# Designing a minibinder against an ACT domain-containing protein

The target is the UPF0735 ACT domain-containing protein E7405_04320 from Oscillospiraceae, or possibly one domain of it. Its site comprises a strand, a neighboring helix and adjoining loops. Our 63-residue binder pairs its third strand with the target's strand and rests two helices alongside.

Target sequence: MKINKCICGVNNKMPGRDKLYVVSKEALSSVLLKTLHAKELLETKKVSSITEAIEKAQLSRGAFYKYKDLIMPFYDMQSEKKITFLMVLEDVKGVLSKILNIMAKYNVNVITINQNVPINKVANVTITVDTFDTKIKTKDLVTKIEGIDGVKKIDIISSGT

Starting binder: MKIIIYIDPDGDIKVFVSEDSDGQPQINLLLSRKFRRALQKDPEKYNKKIQDILEKYQEILRN

The two are predicted to dock like this:
């Protein structure tokens, strides 16, 4: 990130050089939508093989291999399902553990955890999550987290809106 | 410009130490996609791994 105050001494990712474009789902051809569907089935392990994936997606094997590396969901940046929780936690070890258990229970995908060094067991904790396929509304999740003894403060920031 | 120390604990969780605006150390955990899925399926086991890592680096940073 190269933000005002973040230095990445070993950020060595070199993405592809081709330009990538972001388009709405409605702009995609049927074959591209089927390709995304087959990839999703494989990624979520709802199928055990490429053959099973393309059959369920009604996609030829040739089309799958033609497009599989050319199209992908813009999940990380465009899902509008990323939420950042800004929290002050007492007894941070125990309370954070409870928060993570709740998030797992409701299929909330934790991407990053940021924590300062605790002072008297109190810490500022920031958690960024992906809620793409969660089993709980954000409002209800915040309510459950606030109900945990030791959560002194919680704020949220929704990205992608 | 703040100094970030990159610490890679076996590929499941990447650990970065940074400084906040007051110069105090912060521990940043970036969870791999494989680890995130494991955490969802067995949160008790993998939550413990997160806590162990946080405690390790908290102790290092206190000294």
């Amino acid at each position: 990130m190269k933000i005002n105050k973040c230095i990445c001494g070993v950020n060595n990712k070199m993405p592809g050089r081709d330009k990538l474009y972001v388009v709405s789902k409605e702009a995609l051809s049927s074959v591209l939508l089927k390709t995304l569907h087959a990839k999703e089935l494989l990624e979520t392990k709802k199928v055990s093989s490429i053959t099973e994936a393309i059959e369920k997606a009604q996609l030829s094997r040739g089309a799958f291999y033609k497009y599989k590396d050319l199209i992908m969901p813009f999940y990380d940046m465009q899902s509008e399902k990323k939420i950042t929780f800004l929290m002050v936690l007492e007894d941070v070890k125990g309370v954070l553990s409870k928060i993570l258990n709740i998030m797992a229970k409701y299929n909330v995908n934790v991407i990053t955890i940021n924590q300062n060094v605790p002072i008297n067991k109190v810490a500022n904790v920031t958690i960024t999550v992906d809620t793409f396929d969660t089993k709980i509304k954000t409002k209800d999740l915040v309510t459950k987290i606030e109900g945990i003894d030791g959560v002194k403060k919680i704020d949220i920031i929704s990205s992608g809106t | 410009m703040k100094i970030i120390i990159y610490i890679d604990p076996d590929g499941d969780i990447k650990v970065f130490v940074s400084e906040d605006s007051d110069g105090q150390p912060q521990i940043n955990l970036l969870l791999s996609r494989k680890f995130r899925r494991a955490l969802q399926k067995d949160p008790e086991k993998y939550n413990k791994k997160i806590q162990d890592i946080l405690e390790k680096y908290q102790e290092i940073l206190r000294n």

Every structure here is computed, and every binding outcome is inferred from those structures, never measured. Each candidate modifies the working design, the best so far. Substitutions are always in the binder, and residues numbered above 63 always belong to the target.

## 1. L29N+Q40N

Is L29N+Q40N predicted to bind more strongly?

Prediction: No, far more weakly. L29 pairs backbones with target I113 and packs against it, while Q40 hydrogen-bonds to N107. The candidate has no reliable pose. Asparagine, polar and a poor strand former, may undermine the pairing at 29, although either substitution could be responsible.

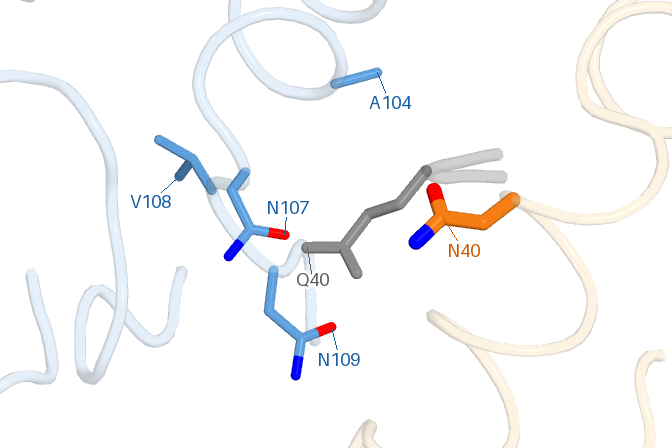
Q40N overlaid on the earlier pose near target N107 and N109, with the old side chain gray, the new orange and the target blue. Only one of the repeated predictions is pictured each time, with dashes for its possible hydrogen bonds; the discussion ignores those that don't recur across predictions.

## 2. L31W+L39I

Is there any binding benefit from L31W+L39I?

Prediction: None; it is a large liability. Tryptophan contacts target V110 and I113 but loses leucine's backbone pairing with I111, and position 39 loses its faint touch on A104. The binder shifts, perhaps to accommodate the bulky ring.

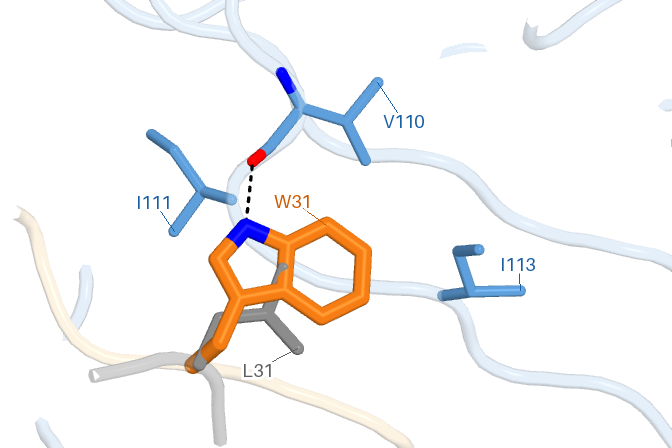
L31W beside target V110, I111 and I113, with the old binder overlaid on the new pose.

## 3. I27R+P43T

How does I27R+P43T affect affinity?

Prediction: Affinity falls sharply. I27 pairs backbones with target Q115, and P43 in the second helix rests on A104. No dependable pose remains. Losing a strand-favoring isoleucine or a rigid proline could each explain this.

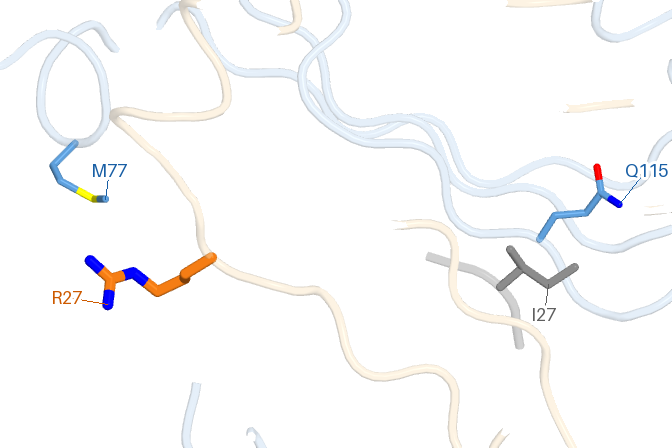
I27R overlaid on the earlier pose near target M77 and Q115.

## 4. L31V+L54S

Should we consider L31V+L54S a gain-of-binding candidate?

Prediction: No, it loses heavily. The leucines lie against target V110 and Q115, respectively, and without them the binder cannot be placed confidently. Both replacements are smaller, so they may leave gaps in the packing.

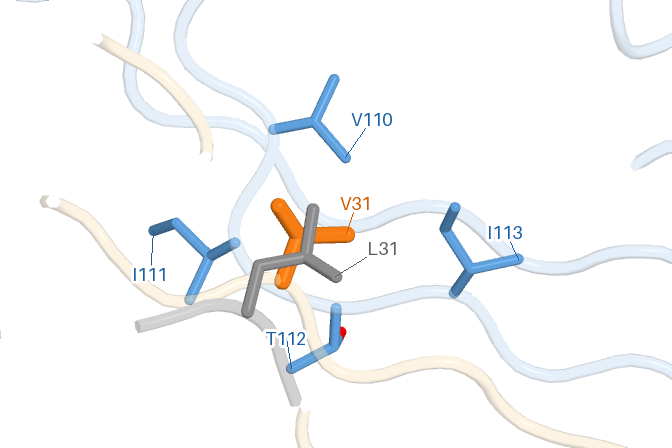
L31V overlaid on the earlier pose beside target V110 through I113.

## 5. L29F+L30F+E44Q+I50R

Does L29F+L30F+E44Q+I50R leave affinity intact?

Prediction: No, it drops steeply, and the pose becomes uncertain. L29 pairs with the target's strand, whereas L30 and E44 only graze the site. I50R is a plausible culprit among the four, putting a charge where isoleucine meets hydrophobic L100 and I113.

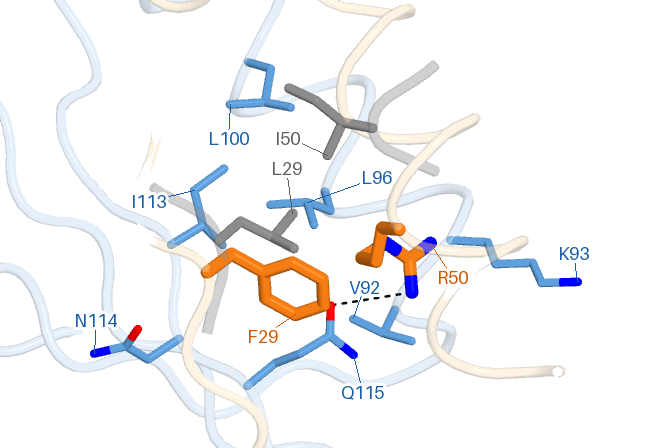
L29F and I50R near target L96, L100 and I113.

## 6. R33N+R36K

Would we regret ordering R33N+R36K?

Prediction: Probably; binding gets worse. In the first helix, R36 lies across target N109, V110 and I111, but lysine retains only V110. Q40 also loses its bond to the N107 backbone. Position 33 makes no lasting contact either way, so reduced coverage at 36 seems the likelier cause.

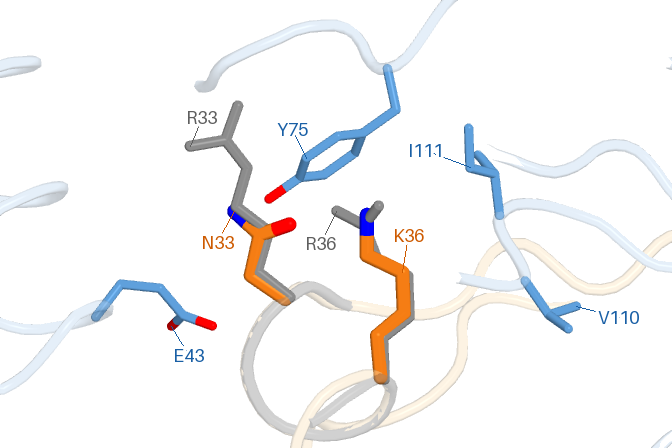
R33N and R36K with target Y75, V110 and I111, the old binder overlaid on the new pose.

## 7. N28S+R36Q

Is N28S+R36Q expected to bind more strongly?

Prediction: Yes, it appears to. Serine preserves the strand's hydrogen bond to target N114, and glutamine still covers V110 and I111, suggesting that position 36 needs no charge. Packing against N109 and between L29 and I113 is lost, so the contacts do not explain the gain. Both substitutions enter the working design.

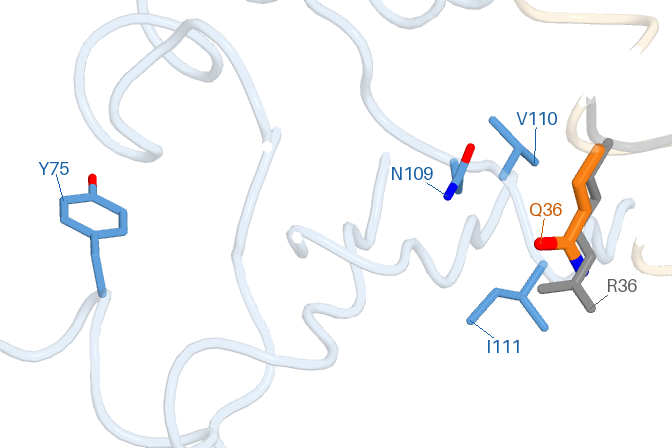
R36Q beside target N109, V110 and I111.

## 8. Q26M+Q51L

Does Q26M+Q51L offer any binding benefit?

Prediction: None; it is a liability. Methionine meets target N114 where glutamine only brushes Q115 and N116, and position 51 moves from K93 to L96 and S97. However, the binder shifts, breaking hydrogen bonds from Q40 to N107 and from N47 to the S97 backbone. Those losses may outweigh the new packing.

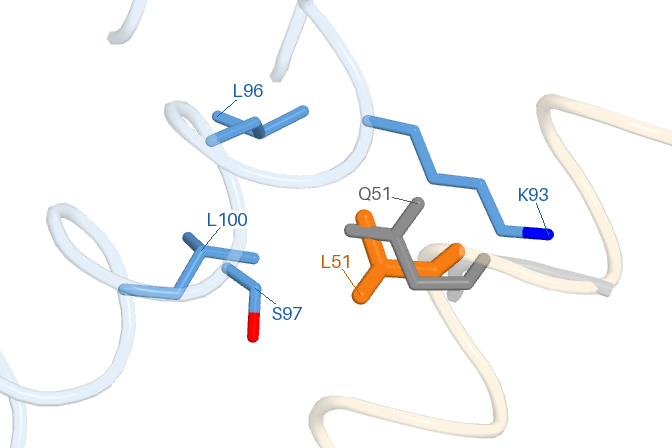
Q51L near target K93, L96 and S97, with the old binder overlaid on the new pose.

## 9. Q36L+E55W

What does Q36L+E55W do to affinity?

Prediction: Affinity decreases greatly. Q36 covers target V110 and I111, and E55 forms a salt bridge with K93; the candidate has no trustworthy pose. Tryptophan cannot supply that charge pair, and branched leucine may fit less well than glutamine.

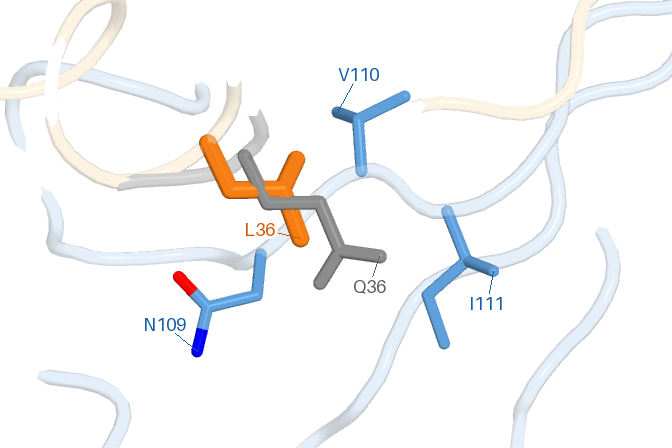
Q36L beside target N109, V110 and I111.

## 10. D12G+D22Q+I27V+Q40L

Does D12G+D22Q+I27V+Q40L count as a gain of binding?

Prediction: Yes, it gains. L40 trades glutamine's hydrogen bonds for packing across target A104, N107 and N109, which may suit this patch. V27 keeps the backbone pairing with Q115, and binder loop positions 12 and 22 stay off the interface. Q58 also leaves P118 to bond with Q115 and N116. All four substitutions carry forward, with no individual credit possible.

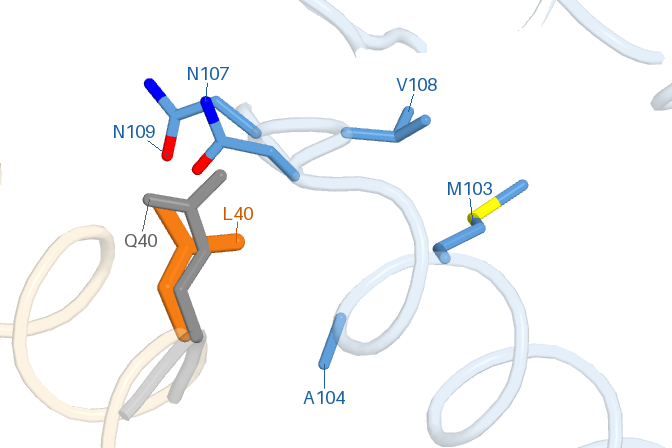
Q40L beside target A104, N107 and N109.

## 11. Q51L+Q58S

Is affinity unchanged by Q51L+Q58S?

Prediction: No, it increases. L51 settles against target L96 and S97, which glutamine only grazes. The smaller S58 keeps a hydrogen bond to Q115, and R62 gains one to the P118 backbone, although N47 releases S97. Q51L also appears in candidate 8, so its value may depend on its companions. Both substitutions are kept.

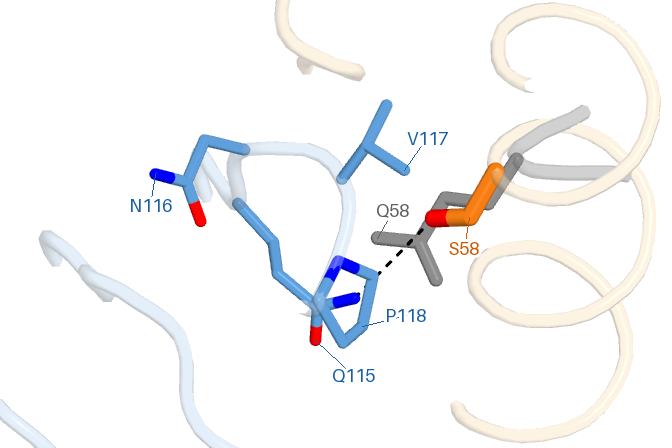
Q58S beside target Q115 through P118.

## 12. L39Y+P43E

Is L39Y+P43E an order we would regret?

Prediction: Probably; binding weakens. Tyrosine turns a marginal contact into a hydrogen bond to the target's L100 backbone, and glutamate, like proline, touches A104. But Q36 loses its packing against V110 and I111, and L40 leaves N107. The large ring may displace its neighbors.

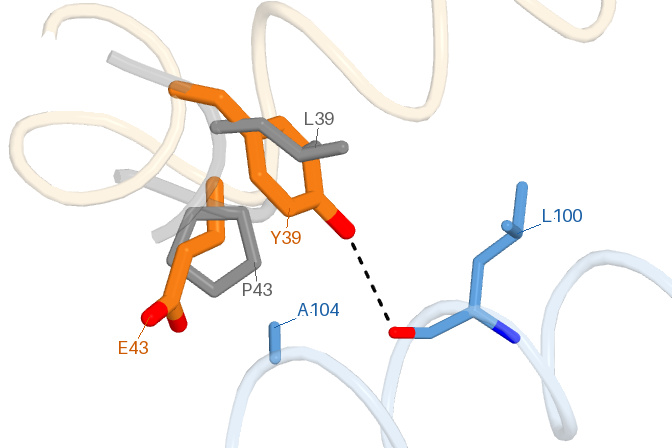
L39Y and P43E near target L100 and A104, with the old binder overlaid on the new pose.

## 13. Q24R+Q26M

Should we expect Q24R+Q26M to bind more strongly?

Prediction: No, it appears comparable. Previously unengaged, position 24 now reaches target N116, V117, I119 and V122, while M26 adds Q115 to its N114 and N116 contacts. Perhaps immobilizing flexible side chains costs what these contacts earn. The working design stays.

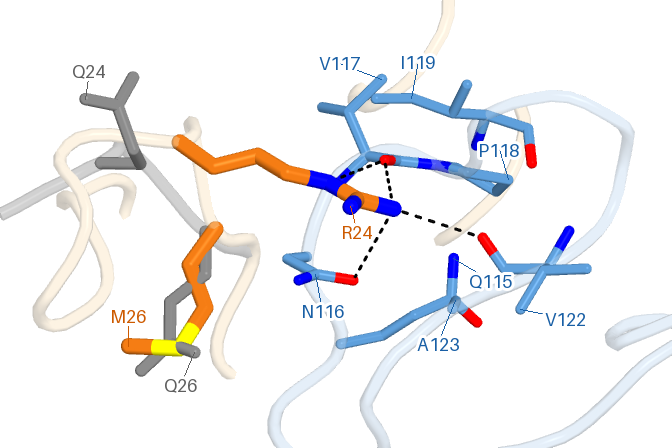
Q24R and Q26M near target N116, V117, I119 and V122.

## 14. K14I+I60E

Does binding benefit from K14I+I60E?

Prediction: No, it suffers. Neither original residue steadily touches the target, nor does E60. Binder I14 and L30 now meet target F74 in a shifted pose, suggesting that added hydrophobic surface encourages a less favorable arrangement.

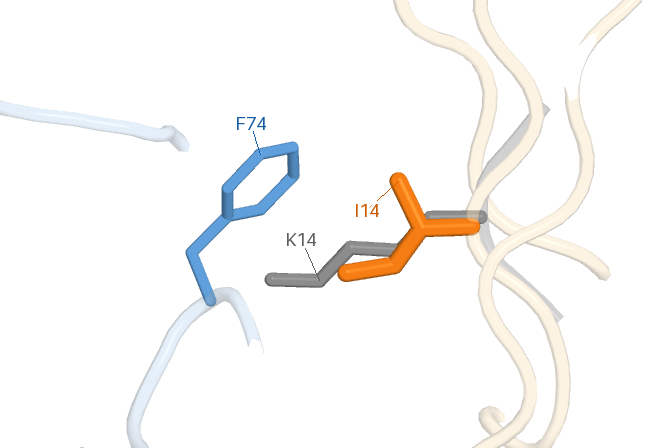
K14I beside target F74, with the old binder overlaid on the new pose.

## 15. L54H+E55D

What effect does L54H+E55D have on affinity?

Prediction: A large decrease. Histidine keeps contact with target Q115 and adds a hydrogen bond, while aspartate retains the K93 salt bridge. Further along, however, S58 loses Q115 and R62 loses V117 and P118. The pair may unseat the end of the second helix.

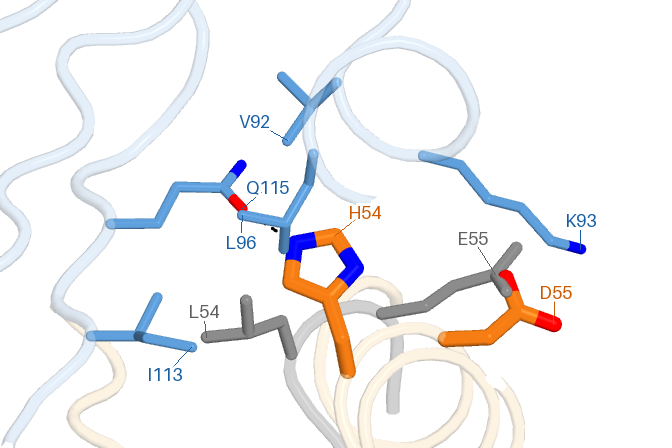
L54H and E55D near target K93, L96 and Q115.

## 16. S21P+Q26M

Is S21P+Q26M a gain-of-binding candidate?

Prediction: No, it loses binding. Q26 lies against target N114 and N116, whereas methionine only skims Q115 and N116, though P25 gains contact with V117. Proline 21, like serine, stays off the target but might constrain its loop. Q26M is never tested alone, so blame remains uncertain.

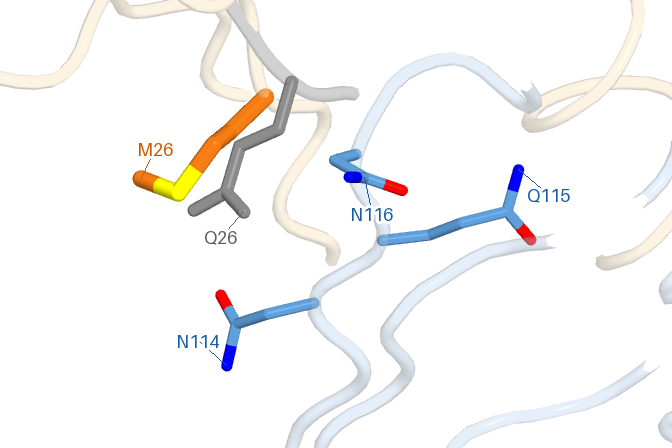
Q26M beside target N114, Q115 and N116.

## 17. L31Y+I50M

Does affinity stay intact with L31Y+I50M?

Prediction: No, it falls greatly. Both positions keep their target partners, V110 and I111 for 31, L100 and I113 for 50. Yet Q36 loses V110 and I111, and L40 loses A104. Altered side-chain shapes may push the first helix away.

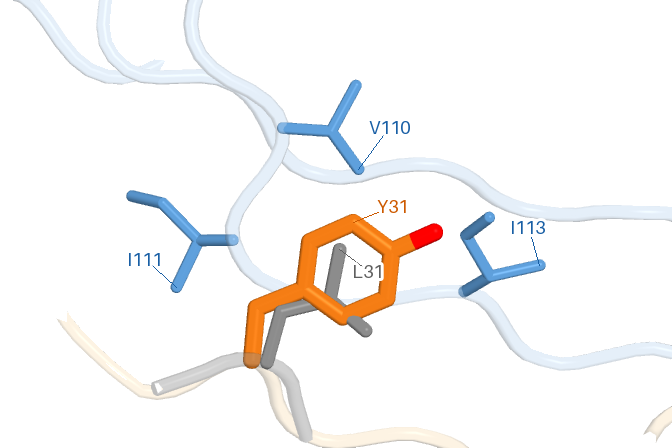
L31Y beside target V110, I111 and I113.

## 18. I50M+E55D

Would we be sorry to have ordered I50M+E55D?

Prediction: Probably; binding worsens. Aspartate keeps the K93 salt bridge, while methionine holds I113 but cedes target L100 to L51. Q36 and L40 lose the same contacts as in candidate 17, which points toward the shared I50M without isolating it.

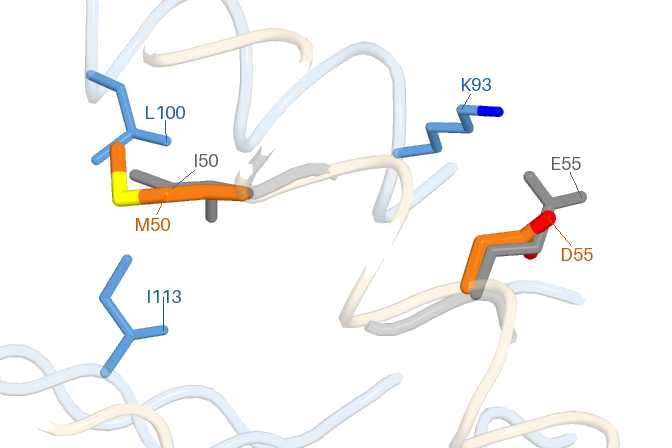
I50M and E55D near target K93, L100 and I113.

## 19. V27I+L31P+L54I+E55K

Is V27I+L31P+L54I+E55K predicted to bind more tightly?

Prediction: No, much more weakly. I27 preserves its backbone pairing, but P31, lacking an amide hydrogen, no longer pairs with target I111. I54 scarcely reaches Q115, and K55 loses the salt bridge to the now like-charged K93. Any of these losses could contribute.

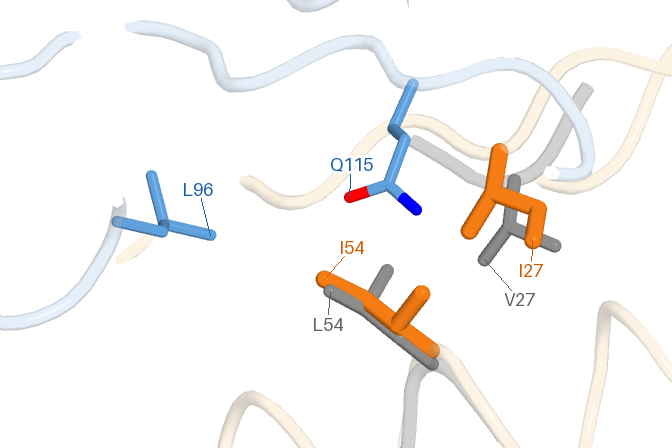
V27I and L54I near target L96 and Q115, with the old binder overlaid on the new pose.

## What does this target want?

The best design is candidate 11, carrying D12G+D22Q+I27V+N28S+R36Q+Q40L+Q51L+Q58S. It is predicted to bind far better than the start, with a confidently modelled interface.

Final binder: MKIIIYIDPDGGIKVFVSEDSQGQPQVSLLLSRKFQRALLKDPEKYNKKILDILEKYSEILRN

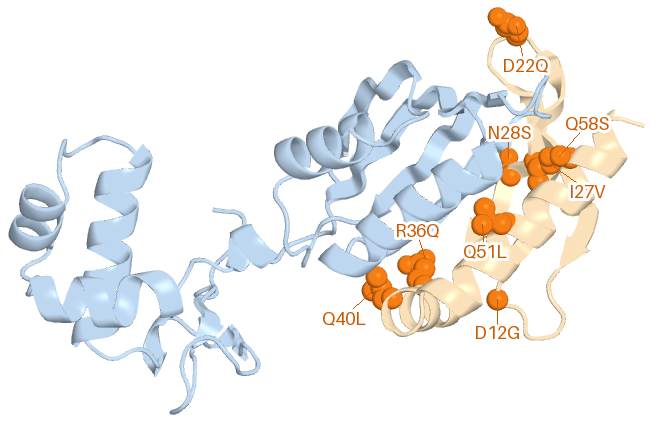
The final complex, with the target pale blue, the binder pale orange and side chains that differ from the start as orange spheres.

The predictions favor a strand whose positions 27, 29 and 31 pair with target Q115, I113 and I111. Valine or isoleucine suits 27, leucine suits 29 and 31, and a small polar residue at 28 bonds to N114.

In the helices, they favor glutamine at 36 over V110 and I111, leucine at 40 and proline at 43 against A104, isoleucine at 50 against L100 and I113, and leucines at 51 and 54 against L96 and Q115. Polar links complete the interface: N47 to N101, E55 to K93, S58 to Q115 and R62 to the P118 backbone.

Because substitutions come in groups, individual preferences remain inferences. Still, the predictions argue against disrupting the strand pairing, placing large rings at 31 or 39, replacing I50 or L54, or removing the negative charge at 55. They also discourage gaining a contact at the cost of displacing a helix.